The target is 6-carboxy-5,6,7,8-tetrahydropterin synthase from Bdellovibrio.

Target sequence: MIITLKSPFSAAHFYAQPQWDEHKNRETFGRCYTQYGHGHNYMLEAGFHCQNDSWKQQQQHYQSVLNNLTAVLDHEHLNFVIPEFKTNIPTTENICLYFLEKLKSQVKSEEISYLRLYEMDNIWTEIRL

Starting nanobody, numbered sequentially: DVQLVESGGGLVQPGGSLRLSCAASGRTLSTYAMGWFRQAPGKEREFIGAIEWSGGITYYALSEYGRFTISRDNSKNTLYLQMNSLRPEDTAVYYCAAGSGLLASLRYEADYWGQGTLVTVSS

The two are predicted to dock like this:
């Protein structure tokens, strides 16, 4: 069966390519290009394959893993705190890929059905495995 | 060069469903994000979402809480937009677009556009 779990966090970011000049960055990213950044209330959602007879213990474990992952980013400015986002733009899809990589280090890939990151309740990216 | 041709538009009743298609042809498409926009009469064009051509990564800016789903069939070089529970406010011309770069950046910088297909939701 598949169990869906959620873990919220709030973080700030901006979009900039460091090899572009100010005009190209501003033309491409518009309001997302600002050194002060802006914030989102994110929701990380993950689906896990669980055994019917042990799903409660598995749920507690997976929820703890998700909460530990989101806690690293919570109340942080992503461009400054996360090394990957010094060279990659912290878009919703890139943040979701970051979480997938970290999740795979703690959970087998075959246990993961999907990962979804909401930047708003109707705006998200999704990776299905 | 990339060419994009939308199809599947038409008249549908409120609550109905419609699947739009975008046939893509041209150079190697694996380097492009592809996505859907719509433009209602008298309104600005809206970005719906995008999908990475070679991957399983999608981004939605206007999914209507899951009413809209973007998918692809690589064997047919075709992008799809599935629209469910359609409402009169979904009436618009729907456009397929392609651009290089990030999925979310497609809303700001698309390199190729289709001609559009009209969707009318009316009783």
């Amino acid at each position: 069966m598949i169990i869906t779990l959620k873990s919220p966090f709030s973080a700030a970011h901006f979009y900039a390519q460091p090899q572009w000049d100010e005009h190209k960055n501003r033309e491409t990213f518009g309001r997302c290009y600002t050194q002060y950044g802006h914030g989102h209330n994110y929701m990380l959602e993950a689906g896990f394959h669980c055994q019917n007879d042990s799903w409660k213990q598995q749920q507690q474990h997976y929820q703890s893993v998700l909460n530990n992952l989101t806690a690293v980013l919570d109340h942080e400015h992503l461009n400054f705190v996360i090394p990957e986002f010094k060279t990659n733009i912290p878009t919703t899809e890139n943040i979701c890929l970051y979480f997938l990589e970290k999740l795979k280090s703690q959970v087998k890939s075959e246990e993961i059905s999907y990962l979804r990151l909401y930047e708003m309740d109707n705006i998200w990216t999704e990776i299905r495995l | 060069d990339v060419q994009l041709v939308e199809s599947g538009g038409g008249l549908v009743q409120p609550g109905g469903s419609l699947r739009l298609s975008c046939a893509a042809s041209g150079r190697t498409l694996s380097t492009y994000a592809m996505g859907w926009f719509r433009q209602a009469p008298g309104k600005e064009r809206e970005f719906i979402g995008a999908i990475e051509w070679s991957g399983g990564i999608t981004y939605y800016a206007l999914s209507e809480y899951g009413r809209f789903t973007i998918s692809r069939d690589n064997s047919k070089n075709t992008l799809y937009l599935q629209m469910n529970s359609l409402r009169p406010e979904d009436t618009a011309v729907y456009y397929c677009a392609a651009g290089s770069g990030l999925l979310a950046s497609l809303r700001y910088e698309a390199d190729y556009w289709g001609q559009g297909t009209l969707v009318t939701v009316s009783s």

All structures and binding outcomes here are computed predictions, not measurements.

Problem: Binder L103 rests against target E93 and hydrogen-bonds to it through the backbone, while binder S105 grazes target F29. On a budget reserved for improved binding, does L103Y with S105R qualify?

Solution: It doesn't; predicted binding goes down. The variant cannot be placed reliably on the target, and neither change can be blamed alone.

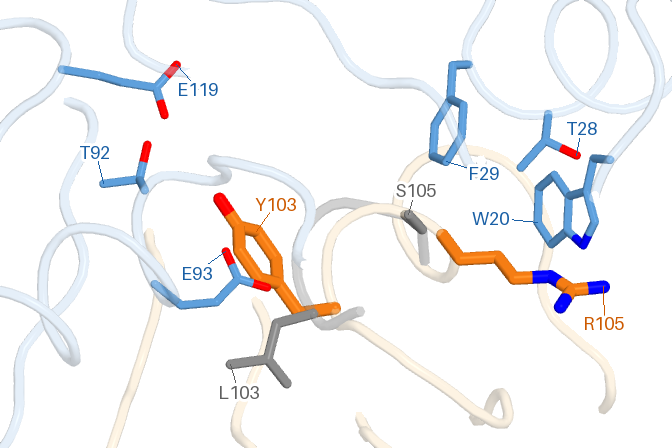
L103Y and S105R overlaid on the earlier pose near target F29 and E93, with old side chains gray, new ones orange and target residues blue. In every panel, a dashed line is a polar contact in that particular model; some don't hold up in repeat predictions, and the text doesn't count them.

Problem: Would L103R alone, replacing that leucine against target E93, be an affinity-maturing change?

Solution: No, it erodes predicted affinity, leaving the binding mode uncertain. Arginine could in principle pair with glutamate, but leucine's compact, nonpolar shape may matter more.

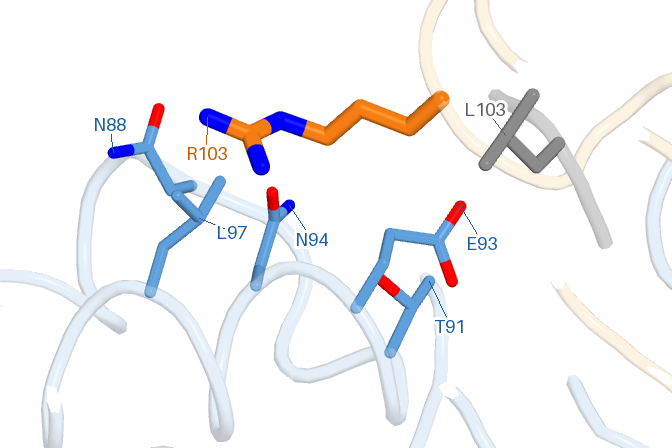
L103R overlaid on the earlier pose near target E93 and L97.

Problem: Binder G56 skims target E126, I127 and R128, and binder Y108 skims target T28, F29 and C32. Would you expect G56Y with Y108Q to loosen the binder's hold?

Solution: No, the modelled hold is about the same. Binder Y56 gains a backbone hydrogen bond with target R128, while Q108 only brushes target T28. Neither change is kept.

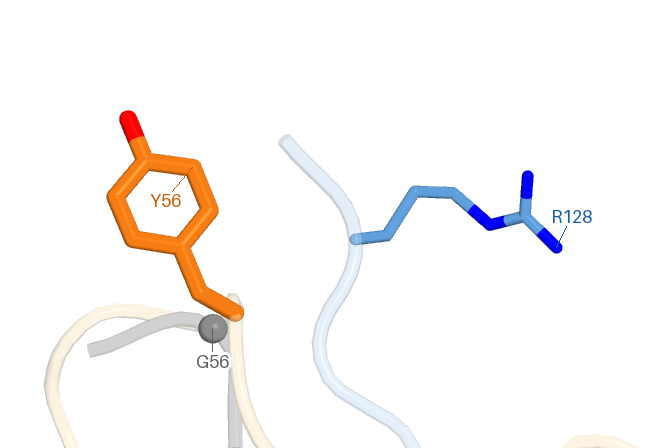
G56Y beside target R128.

Problem: S105F enlarges the serine that grazes target F29. Does it merit funds set aside for better binding?

Solution: It doesn't; computed binding falls. No dependable placement emerges, so contacts cannot explain why.

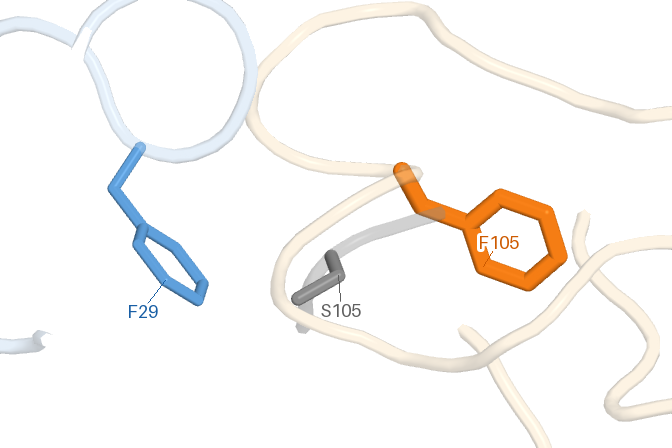
S105F overlaid on the earlier pose near target F29.

Problem: Binder T58 makes backbone hydrogen bonds with target T125 and E126, as binder L103 does with target E93. Would T58S with L103G mature affinity?

Solution: No, predicted affinity erodes, and the complex is uncertain. Glycine may sacrifice packing and slacken CDR3, though its effect is not isolated.

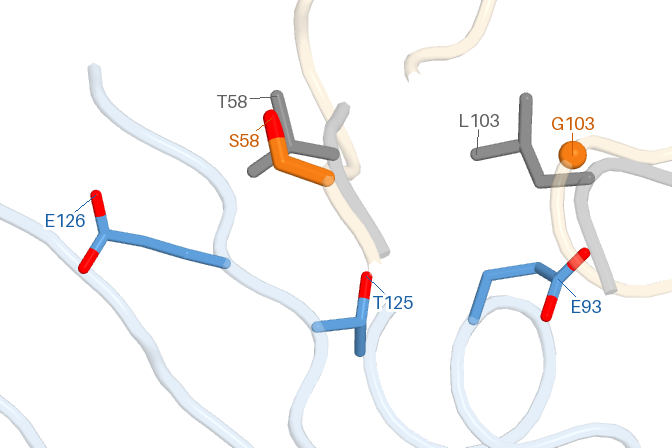
T58S and L103G overlaid on the earlier pose near target E93, T125 and E126.

Problem: Binder I57, in CDR2, nestles against target L97 and I127. Would I57F loosen the hold?

Solution: Yes, the predicted hold loosens, with no trustworthy arrangement found. Phenylalanine is also hydrophobic, but its ring may fit poorly between this target helix and strand.

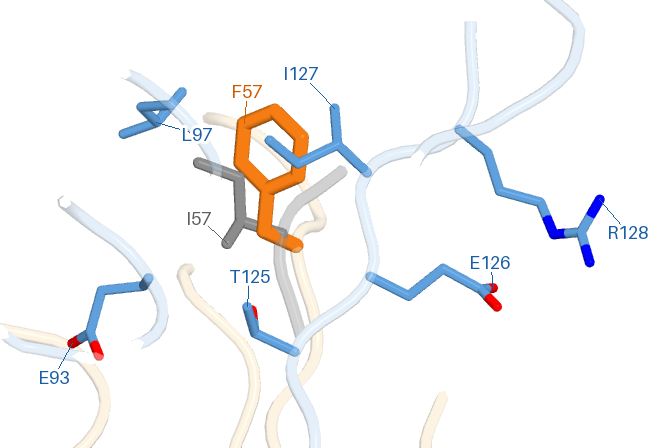
I57F overlaid on the earlier pose near target L97 and I127.

Problem: Binder G56 makes only glancing contacts, whereas Y59 lies against target T92, I123 and T125 and hydrogen-bonds to target E119. If only improvements are funded, does G56A with Y59L qualify?

Solution: It doesn't; predicted binding is flat. Binder A56 pairs backbones with target R128, but L59 loses the bond to target E119 and most packing. Gain and loss may cancel.

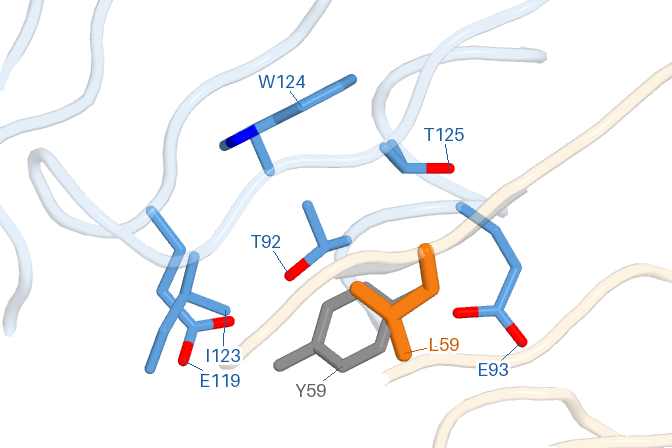
Y59L near target E119, I123 and T125.

Problem: I57R replaces the isoleucine against target L97 and I127, and Y108K the tyrosine skimming target T28, F29 and C32. Is this pair affinity-maturing?

Solution: No, it erodes computed affinity and yields no reliable complex. Placing a charge against a hydrophobic patch is a plausible cause, though Y108K may contribute.

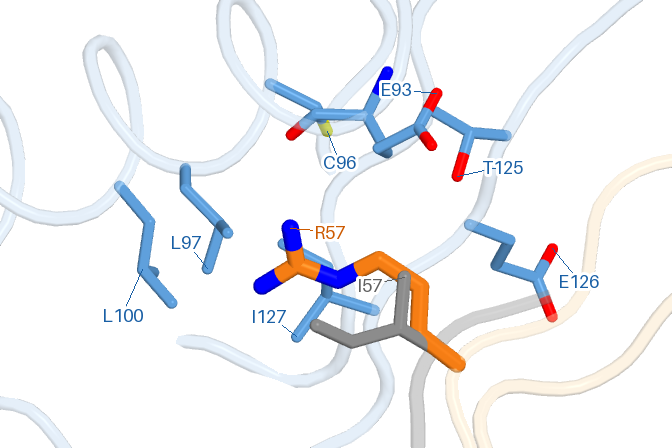
I57R overlaid on the earlier pose near target L97 and I127.

Problem: I57L reshapes the side chain touching target L97 and I127, while T58Q alters the residue bonded to target T125 and E126. Would they loosen the hold?

Solution: Yes, the modelled hold loosens, and placement is doubtful. Both changes remove beta-branching, which may help keep CDR2 extended. The starting nanobody remains the best design so far.

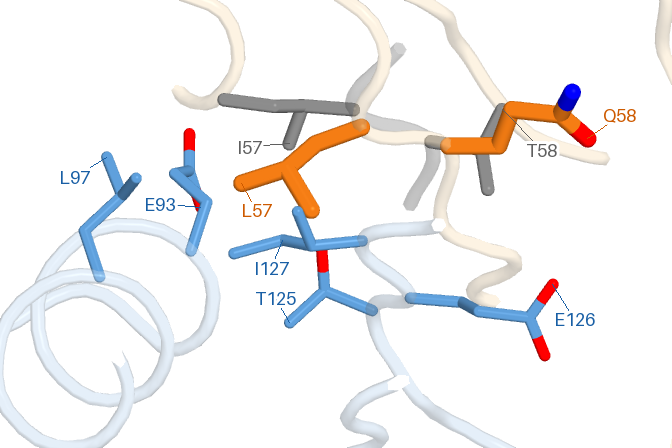
I57L and T58Q overlaid on the earlier pose near target L97, E126 and I127.

Problem: Binder G56 lightly touches target E126 through R128, and binder E109 brushes target T28. Does G56H with E109R deserve a budget meant for stronger binding?

Solution: It does; predicted binding goes up, making this the best design so far. Binder H56 pairs backbones with target R128, R109 hydrogen-bonds to target T28, and Y108 settles against target C32, although packing against target T92 and N122 is lost. The same backbone bond appears in earlier neutral variants, so E109R may matter, but it is not tested alone.

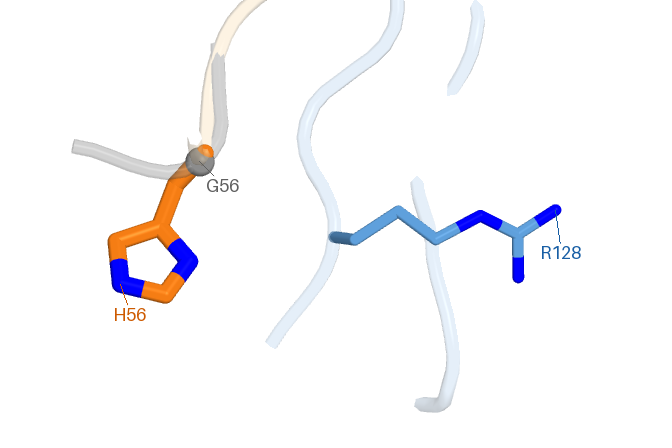
G56H beside target R128.

Problem: Binder L102 now leans on target F29, and binder Y108 on target C32. Would L102Q with Y108F mature affinity?

Solution: No, predicted affinity stays flat, and neither is kept. Binder Q102 hydrogen-bonds to target N94, while F108 meets target Y15, F29 and C32. Broader aromatic packing may merely offset the lost leucine contact.

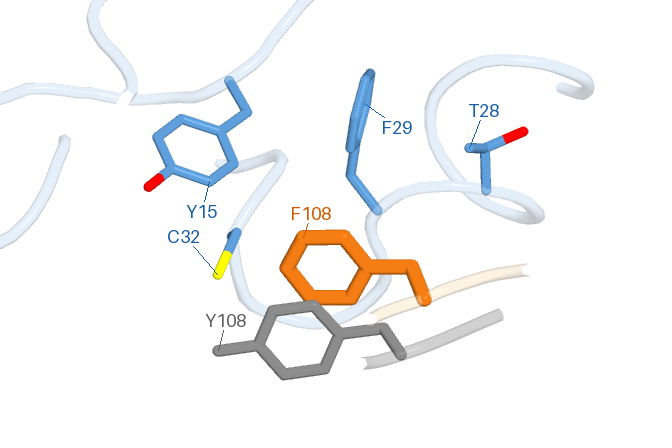
Y108F among target Y15, F29 and C32.

Problem: T58V removes the hydroxyl from the residue bonded to target T125 and E126. Would you expect a looser hold?

Solution: No, the computed hold is essentially unchanged, so threonine stays. Valine preserves both backbone bonds and rests against target E126, suggesting that a similar shape suffices without the hydroxyl.

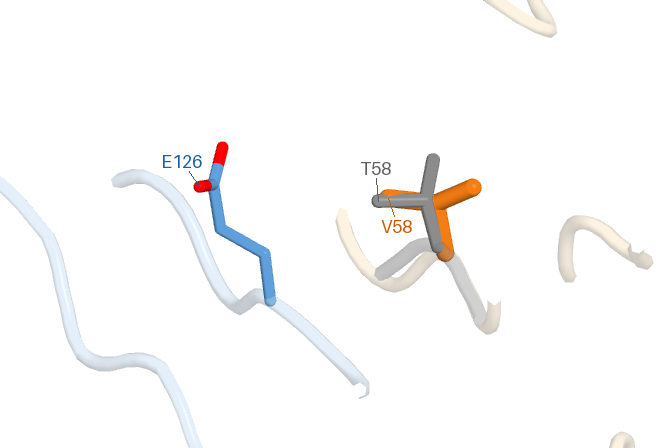
T58V beside target E126.

Problem: Binder L102 contacts target F29, while binder A104 touches target T91 and bonds through its backbone to target E93. With money only for improvements, does L102Y with A104S qualify?

Solution: It qualifies; predicted binding rises, and both carry forward. Binder Y102 lies against target F29 and I89 and hydrogen-bonds to target Q17. Binder S104 adds hydrogen bonds to target Y15 and E93. Either new hydroxyl could be helping.

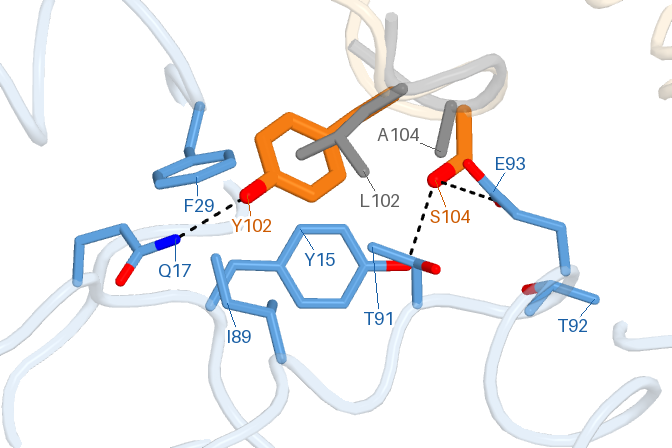
L102Y and A104S among target Y15, Q17, F29, I89 and E93.

Problem: Binder H56 pairs backbones with target R128, and binder S104 hydrogen-bonds to target Y15 and E93. Would H56Q with S104T count as affinity-maturing?

Solution: Yes, predicted affinity matures, and both are kept. Binder Q56 adds a side-chain bond to the backbone of target R128, while T104 trades its hydrogen bonds for packing against target T91. These mixed contacts do not clearly explain the gain.

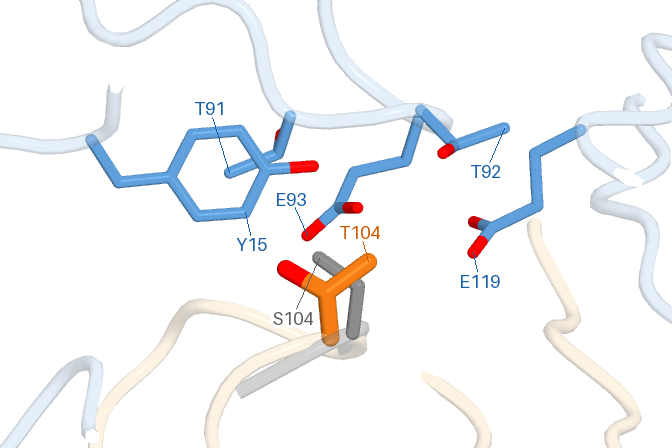
S104T near target Y15, T91 and E93.

Problem: Binder S105 now sits against target T28 and F29. Would S105Y loosen the hold?

Solution: No, it tightens the predicted hold and is kept. The ring fits against target Y15, F29, I89 and T91, and the tyrosine hydrogen-bonds to the backbone of target A16. Binder T104 gains a bond to target T92, though R109 loses a salt bridge with target E27. Since phenylalanine fares worse here in the starting design, the benefit may depend on the hydroxyl, the altered neighbours, or both.

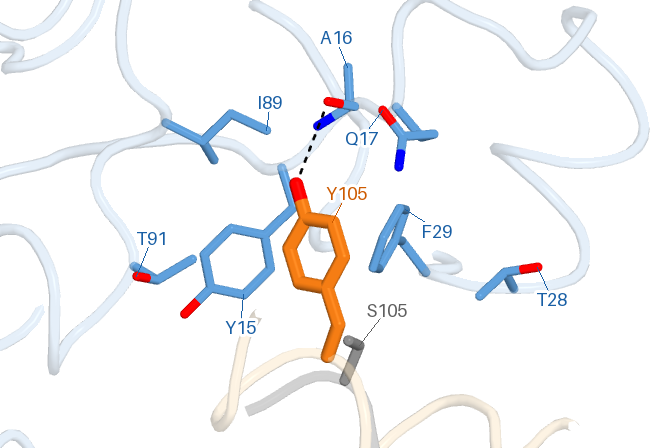
S105Y among target Y15, A16, F29, I89 and T91.

This variant is the best overall, predicted to bind far better than the start: DVQLVESGGGLVQPGGSLRLSCAASGRTLSTYAMGWFRQAPGKEREFIGAIEWSGQITYYALSEYGRFTISRDNSKNTLYLQMNSLRPEDTAVYYCAAGSGYLTYLRYRADYWGQGTLVTVSS

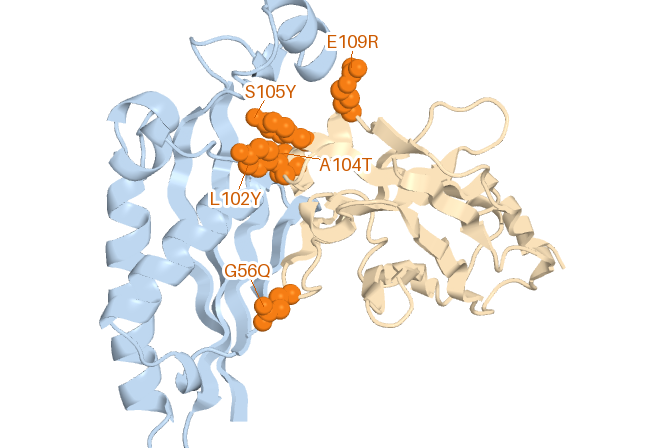
The final complex, with the target pale blue, the binder pale orange and changed side chains as orange spheres.

The predictions favor a binder whose positions 56, 58 and 60 pair backbones with the target strand at R128, E126 and W124. Alongside, they favor isoleucine at binder 57 against target L97 and I127, and accept threonine or valine at 58. The best design also uses Q56 for extra hydrogen bonding and Y59 to reach target E119.

In CDR3, they favor keeping L103 against target E93, surrounded by side chains able to both pack and hydrogen-bond. Binder Y102, T104, Y105 and Y108 together cover target Y15, F29, I89 and T91, with binder R109 against target W20 and T28. Only Y105 has a gain shown in isolation.

The predictions disfavor arginine at binder 103, phenylalanine at 57 and, at least in the starting loop, phenylalanine at 105. The other replacements tried at 57 and 103 also look worth avoiding, though that evidence comes from paired changes.